The target is a DUF1289 domain-containing protein from Comamonas, possibly a single domain of it: MSCPLPPDALLDKARTVLGQGLLDAHAVEAPPSPCISVCRMDDDRSHCVGCLRTLDELRQWGKSDAATQRQIWGAVLQRCGMAQPTL

The starting binder is a 120-residue nanobody (VHH): QVQLQESGGGLVQAGGSLRLSCAASGSLSNILLMDWDRQAPGKQRELVATIDNDGGLNYADSVKGRFTISRDNAKNTVYLQMNSLKPEDTAVYYCNAGEMEHDGSLEDYWGQGTQVTVSS

In silico complex, binder last:
């Protein structure tokens, strides 16, 4: 499954959210979504070109608790070539 | 809220054509994509065709070259032109709209479905 290259705006948001500790394993506070207001799917309809979420992840975001939202962020970070904190 | 109304289903002989319509109403400003899905008896719902908000198109392999999705933005209506219909196309066809919410989630809205029956 091919994944779009991450936009600079997504990378900037990811670094900000990581720096705030909102994706730490012990975090309680829900993270903001990866959305950067670029709401368009790639040609294969596999990922959003802005936030790099799959359609399933987009659909689940609003229905998910903070732990699941952090798991979705983990998938986005991996697609961006970034590591989610484990501790 | 988005409301969807399908129409155009019916009974048709193999080789025939039908055109499905899906009229959308309500708050339409953040629709990311609109789909036609279908569900045959005893089968899982499957994606048939997608049109996204910039006009990008996607089709299931089983319908490529026979079905065409299109949109009339003035009427907020999506169409599925179905040509060269086969008995295996028999299903309930559902219209779906995926709307991006401001919390960054995608919310699905579904129509009630319209039956397409293709007799051999």
């Amino acid at each position: 499954m091919s994944c779009p290259l991450p936009p600079d705006a997504l990378l900037d948001k990811a670094r900000t959210v990581l720096g705030q500790g909102l994706l730490d394993a012990h975090a309680v506070e829900a993270p903001p979504s990866p959305c950067i207001s670029v709401c368009r799917m790639d040609d294969d309809r596999s990922h959003c070109v802005g936030c790099l979420r799959t359609l399933d992840e987009l659909r689940q975001w609003g229905k998910s608790d903070a732990a699941t939202q952090r798991q979705i962020w983990g998938a986005v970070l991996q697609r961006c070539g970034m590591a989610q904190p484990t501790l | 809220q988005v409301q969807l109304q399908e129409s155009g289903g019916g009974l048709v002989q193999a080789g025939g054509s039908l055109r499905l319509s899906c009229a959308a109403s309500g708050s339409l400003s953040n629709i990311l994509l609109m789909d036609w899905d279908r569900q045959a008896p005893g089968k899982q719902r499957e994606l048939v065709a997608t049109i996204d908000n910039d006009g990008g198109l996607n089709y299931a392999d089983s319908v490529k070259g026979r079905f065409t999705i299109s949109r009339d933005n003035a009427k907020n209506t999506v169409y599925l032109q179905m040509n060269s219909l086969k008995p295996e196309d028999t299903a309930v066809y559902y219209c779906n709209a995926g709307e991006m919410e401001h919390d960054g989630s995608l919310e699905d809205y579904w129509g009630q479905g319209t039956q397409v029956t293709v007799s051999s």

The site spans the target's helical residues Leu55, Leu58, Arg59 and Trp61 and neighboring loops that carry Cys39, Arg40, Met41, Arg45 and Arg53. At the start, the binder's CDR1 lies against target Cys39 to Met41, Arg45 and Leu55, CDR2 meets Arg40 and Arg45, and CDR3 runs along the helical part. Residues are numbered sequentially along each chain, not by an antibody scheme.

All structures and binding outcomes here are computed predictions, and none has been measured. Each design is compared with its parent, the best design up to that point.

## Design 1

Thr50→Ser/Gly56→Ser/Asn58→Leu alters three CDR2 positions. Thr50 hydrogen-bonds to and rests against target Arg45, Gly56 has no stable contact, and Asn58 grazes target Asp44. The combination is computed to be favorable and becomes the parent.

Ser50 keeps the hydrogen bond, Ser56 bonds to Arg45 through both backbone and side chain, and Leu58 packs against it. Binder Asp52 also gains a salt bridge to it. Enclosing the arginine with both polar and nonpolar partners probably helps, though no single mutation can be credited.

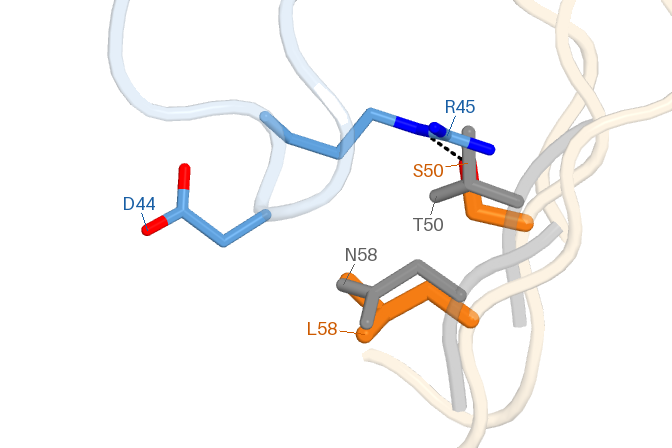
Asn58→Leu and Thr50→Ser beside target Asp44 and Arg45, with old side chains in gray, new ones in orange and target residues in blue. Here and below, any dashes link polar atoms that lie close in one sampled model; the text counts only contacts that most of the models share.

## Design 2

In Leu58→Lys/Asp108→Gln, the binder gives up a leucine that packs on target Arg45 and a CDR3 aspartate that forms a salt bridge with target Arg59. The pair is computed to be strongly unfavorable, and no reliable pose emerges. Lysine would bring positive charge next to Arg45, so repulsion is plausible, but the lost salt bridge could also contribute.

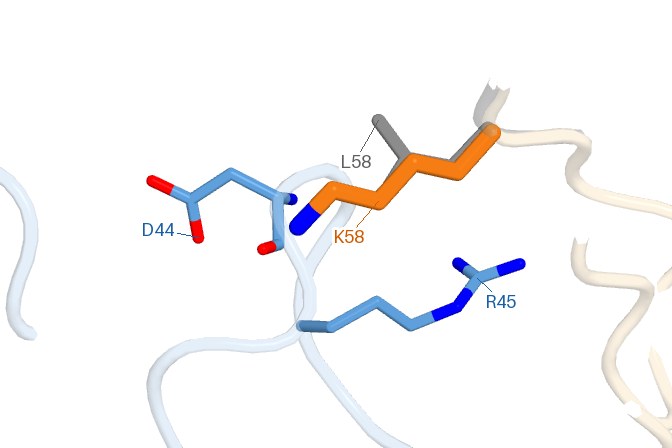
Leu58→Lys near target Asp44 and Arg45, with the variant superposed on the parent's pose.

## Design 3

Leu32→Phe/Gly104→Val enlarges two residues. Leu32 in CDR1 lies against target Cys39, Arg40 and Met41, while the Gly104 backbone in CDR3 hydrogen-bonds to target Arg53. The result is computed to be highly unfavorable.

Phe32 reaches only Met41, and binder Leu33 and Ser56 each lose a contact with target Arg45. Val104 keeps the backbone bond and adds packing on target Trp61. The extra bulk may shift the binder's seating.

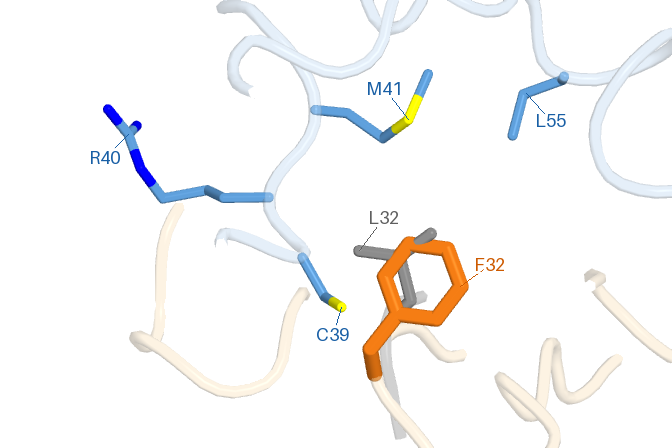
Leu32→Phe with target Cys39, Arg40, Met41 and Leu55.

## Design 4

Leu32→Trp/Ser105→Thr replaces the same CDR1 leucine and a CDR3 serine that rests on target Trp61. Together they are computed to be unfavorable.

Trp32 retains the leucine's partners, hydrogen-bonds to the target Cys39 backbone and reaches target Cys48 and Leu58. Thr105 moves to target Gly62. However, binder Leu33 leaves target Leu55 and Asp52 leaves target Arg45, suggesting that the new contacts come at the expense of the surrounding fit.

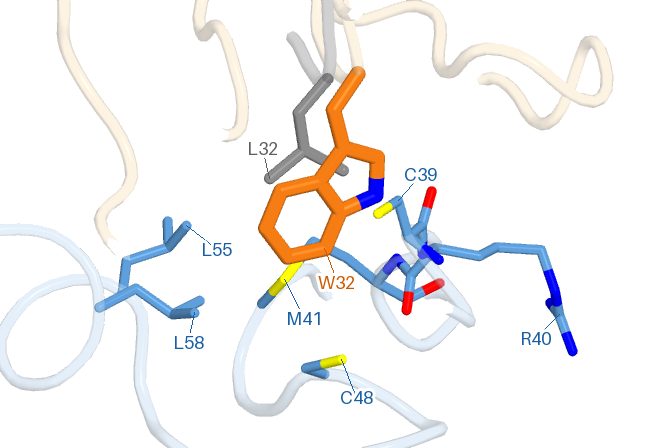
Leu32→Trp among target Cys39, Arg40, Met41, Cys48, Leu55 and Leu58.

## Design 5

Asp52→Glu/Gly104→His lengthens an acid that pairs with target Arg45 and adds a ring to the glycine bonded to target Arg53. This design is computed to be strongly unfavorable, with no dependable binding mode. Since glutamate preserves the charge, reach or crowding is the likelier problem, at either position.

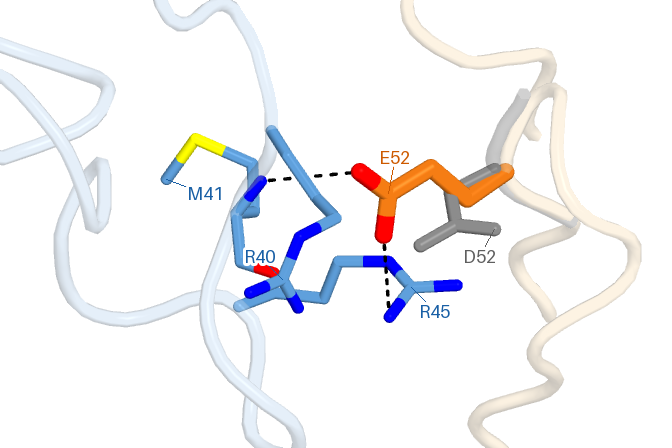
Asp52→Glu near target Arg40, Met41 and Arg45.

## Design 6

Before Asp54→Glu/Leu58→Glu, binder Asp54 forms a salt bridge with target Arg40 and binder Leu58 packs on target Arg45. The double mutation is computed to be unfavorable.

Glu58 packs on Arg45 and forms a salt bridge with it, but Glu54 only rests against Arg40, and Ser56 loses a hydrogen bond to Arg45. The new ion pair apparently does not repay these losses, perhaps because target Asp44 lies close by.

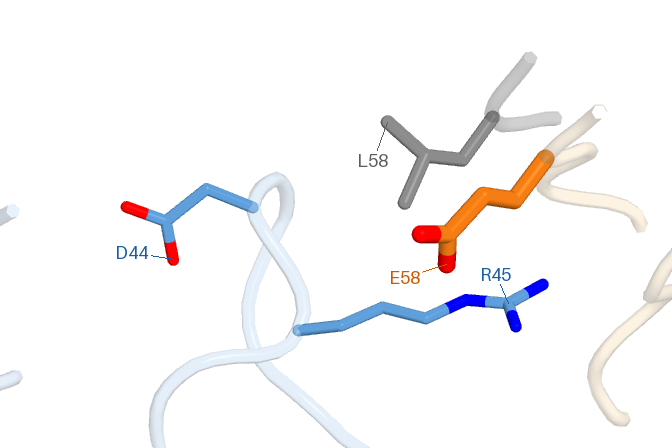
Leu58→Glu beside target Asp44 and Arg45.

## Design 7

Ser50→Thr/Asp54→Thr/Ser56→Arg changes both serines that hydrogen-bond to target Arg45, along with the aspartate paired with target Arg40. The set is computed to be unfavorable.

Thr50 bonds to and packs on Arg45, and Thr54 touches Arg40 without a charge to offer. Arg56 turns to target Asp43 for a salt bridge and to the backbone of target Met41 and Asp42. Arg45 loses both residue 56 and Asp52 as partners, which may outweigh the new bonds.

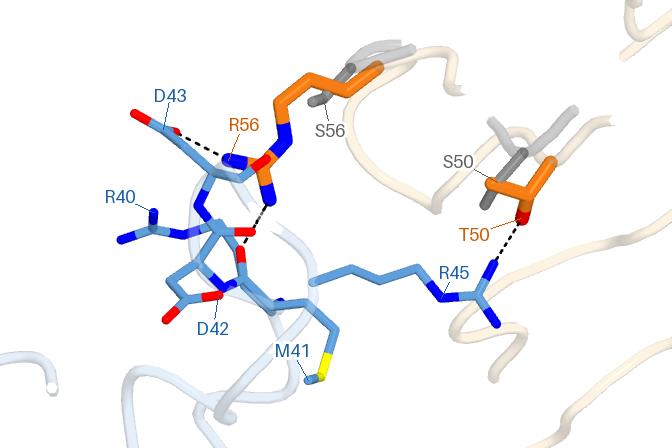
Ser56→Arg and Ser50→Thr with target Arg40, Met41, Asp42, Asp43 and Arg45.

## Design 8

Ser56→Asn/Leu58→Phe enlarges the serine that bonds to target Arg45 and the leucine that packs on it. This, too, is computed to be unfavorable. Phe58 still lies against the arginine, but Asn56 only brushes target Asp43. The missing hydrogen bonds at position 56 are a likely cost.

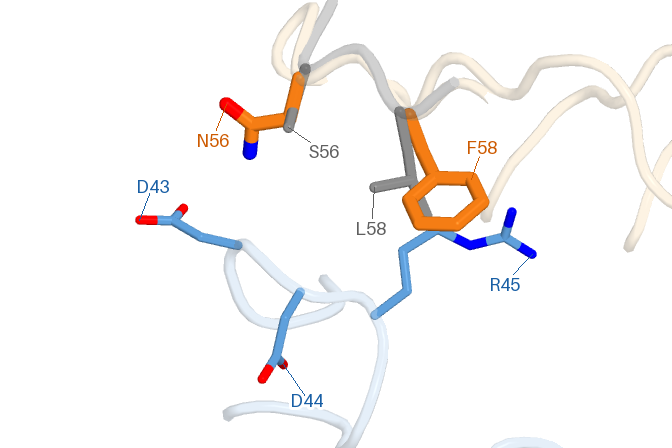
Leu58→Phe and Ser56→Asn near target Asp43, Asp44 and Arg45.

## Design 9

Leu33→Asn/Gly104→Thr affects a CDR1 leucine that packs on target Arg45 and Leu55, and the glycine bonded to target Arg53. The change is computed to be very unfavorable, and the binder cannot be placed with confidence. Asparagine probably suits a nonpolar contact poorly, and branched threonine may crowd CDR3.

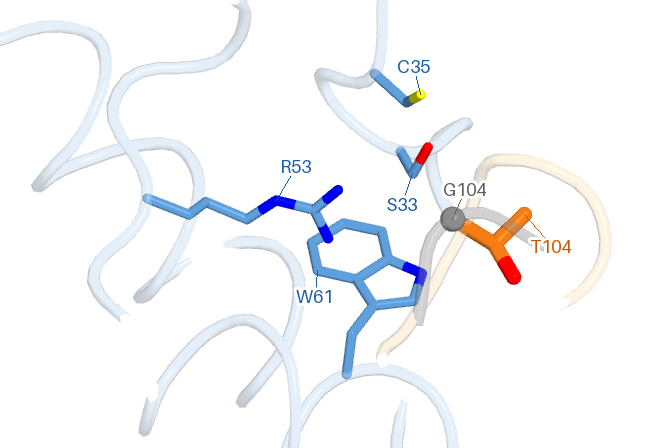
Gly104→Thr near target Ser33, Cys35, Arg53 and Trp61.

## Design 10

With Ser50→Leu/Leu106→Gly, the binder loses a hydroxyl bonded to target Arg45 and a CDR3 side chain that packs on target Leu58 and Arg59. Leu106 also shares a backbone hydrogen bond with that target leucine. The outcome is computed to be strongly unfavorable, without a credible pose. Leucine cannot replace the hydroxyl's bond, and glycine gives up packing while loosening the loop, so either could be responsible.

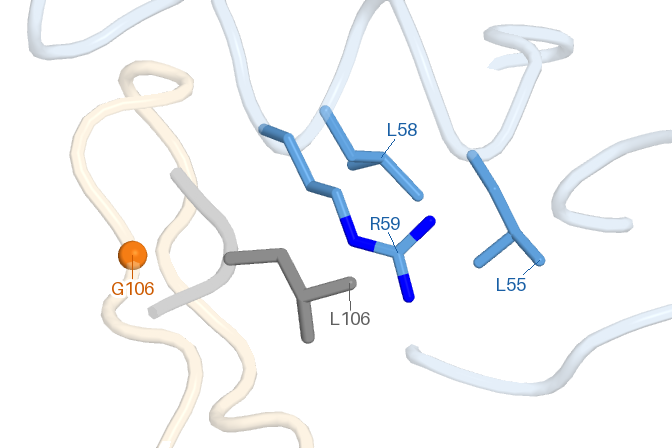
Leu106→Gly near target Leu55, Leu58 and Arg59, with the variant superposed on the parent's pose.

## Design 11

Gly98→Asp/Ser105→Gly lies wholly in CDR3, where Gly98 has no lasting contact and Ser105 rests on target Trp61. The pair is computed to be favorable and is carried forward as the parent.

Asp98 forms a salt bridge with target Arg59, binder Asn96 hydrogen-bonds to the same arginine, and binder Asp108 gains a salt bridge with target Lys63. Gly105 only skims the surface. Better charge pairing and a more pliable loop may both contribute, evidently enough to offset the loss of the Asp52 salt bridge to target Arg45.

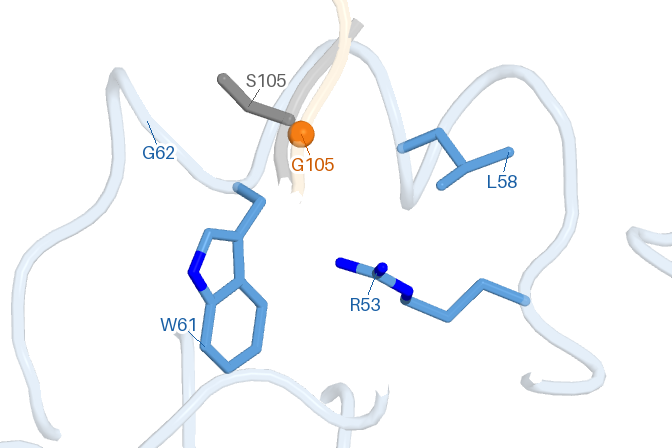
Ser105→Gly beside target Arg53, Leu58, Trp61 and Gly62.

## Design 12

Leu57→Phe/Gly104→Arg replaces a CDR2 leucine that grazes target Arg45 and the glycine bonded to target Arg53. The combination is computed to be highly unfavorable.

Phe57 remains marginal, while Arg104 trades the Arg53 bond for a backbone bond with target Gly62. A long, positive side chain near Arg53 may displace the loop.

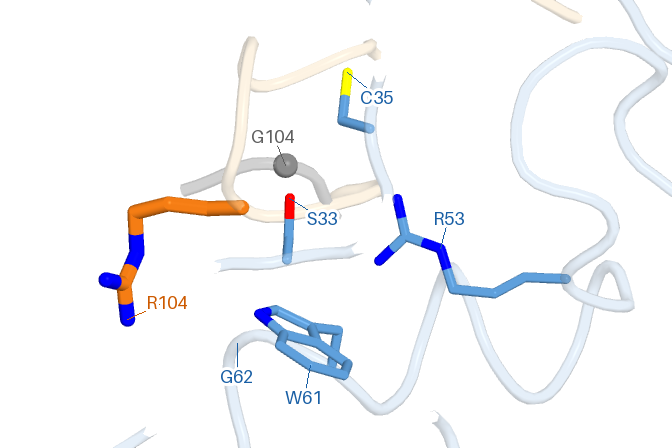
Gly104→Arg with target Ser33, Cys35, Arg53, Trp61 and Gly62.

## Design 13

In Asn96→Asp/Gly105→Asn, the original Asn96 hydrogen-bonds to target Arg59, and Gly105 lightly touches target Arg53, Leu58 and Trp61. These mutations are computed to be strongly unfavorable.

Despite its charge, Asp96 holds no stable contact. Asn105 packs on Trp61, but binder Asp103 and Gly104 lose their backbone bonds to Trp61 and Arg53, respectively. The side chain at 105 may push the loop out of position.

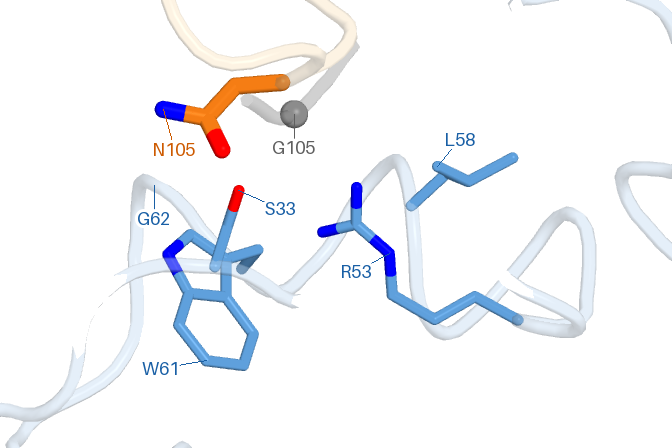
Gly105→Asn with target Ser33, Arg53, Leu58, Trp61 and Gly62.

## Design 14

Asp98→Met/Gly104→Val removes the acid paired with target Arg59 and again alters the glycine bonded to target Arg53. The design is computed to be unfavorable.

Met98 makes only glancing contact with target Leu55 and Arg59, and the Val104 backbone bonds to target Gly62 instead of Arg53. Binder Asn96, Asp103 and Asp108 also lose polar contacts, consistent with a wider rearrangement of CDR3.

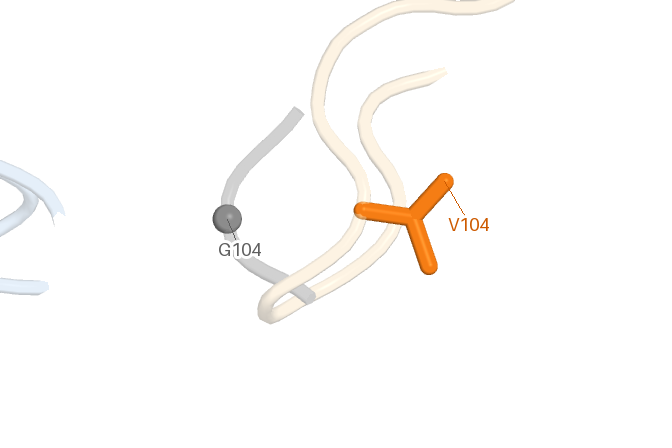
Gly104→Val, with the parent superposed on the new pose and no target residue near enough to draw.

## Design 15

Ser50→Glu/Ile51→Trp changes two CDR2 neighbors. Ser50 bonds to and rests on target Arg45, which Ile51 only brushes. The pair is computed to be very unfavorable.

Glu50 and Asp52 both form salt bridges with Arg45, while Trp51 has no stable target contact. Binder Leu33 slips off Arg45 and binder Leu58 off target Asp44. The contacts do not readily explain so large a penalty, though tryptophan might disturb the nanobody's own packing.

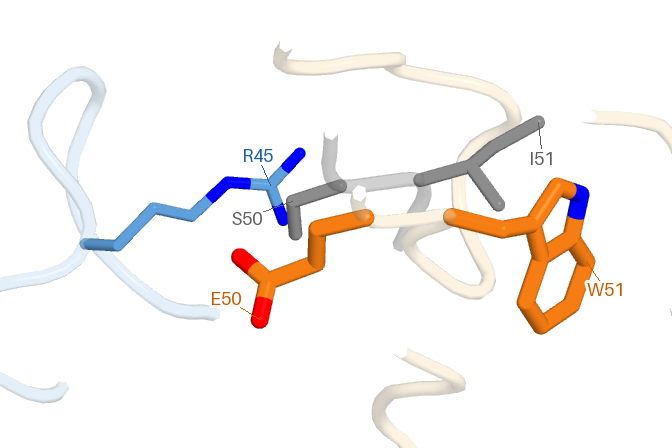
Ser50→Glu and Ile51→Trp beside target Arg45.

## Design 16

Glu101→Gln/Asp108→Gln neutralizes two CDR3 acids. Glu101 has no persistent contact, whereas Asp108 packs on target Arg59 and forms a salt bridge with target Lys63. The change is computed to be favorable and is retained.

Gln101 stays free and Gln108 still packs on Arg59, but the Lys63 salt bridge and the Asn96 hydrogen bond to Arg59 disappear. The contacts do not account for the gain. The tolerance of Gln108 here points toward Lys58 as the problem in design 2, although the parents differ.

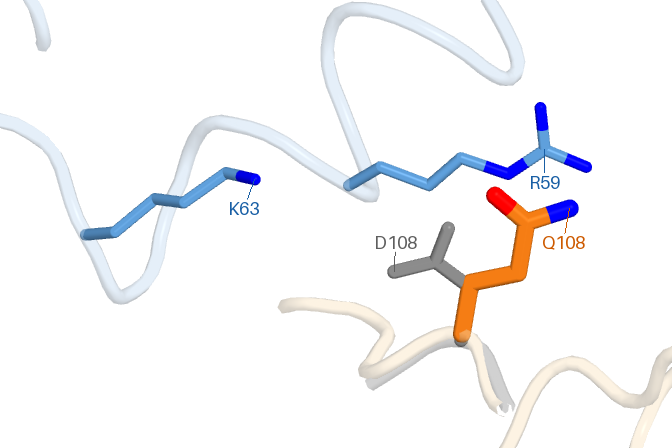
Asp108→Gln beside target Arg59 and Lys63.

## The best design and the target's preferences

Design 16 is the best overall and has this sequence: QVQLQESGGGLVQAGGSLRLSCAASGSLSNILLMDWDRQAPGKQRELVASIDNDGSLLYADSVKGRFTISRDNAKNTVYLQMNSLKPEDTAVYYCNADEMQHDGGLEQYWGQGTQVTVSS

It carries Thr50→Ser/Gly56→Ser/Asn58→Leu/Gly98→Asp/Glu101→Gln/Ser105→Gly/Asp108→Gln. It is computed to be far more favorable than the start, with a confidently predicted interface.

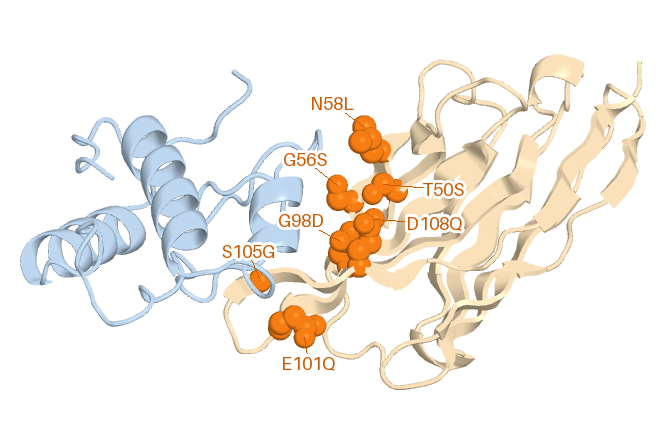
The final complex, with the target in pale blue, the binder in pale orange and side chains that differ from the start as orange spheres.

Because mutations were always combined, preferences at single positions remain inferences. Around target Arg45, the predictions favor small hydroxyl side chains at binder positions 50 and 56 and leucine at 58. They favor keeping binder Leu32, Leu33 and Met100 as nonpolar cover for target Cys39, Met41 and Leu55.

In CDR3, they favor aspartate at 98 facing target Arg59, leucine at 106 against target Leu58 and Arg59, and neutral glutamines at 101 and 108. Glycines at 104 and 105 appear to let the loop's backbone bond to target Arg53 and Trp61, and every design that replaces Gly104 is computed to be unfavorable.

The predictions argue against bulk at 104 and 105, aromatic residues at 32, and charged or larger side chains at 50, 56 and 58. An extra salt bridge is not enough to improve predicted binding when the surrounding hydrogen bonds and packing give way.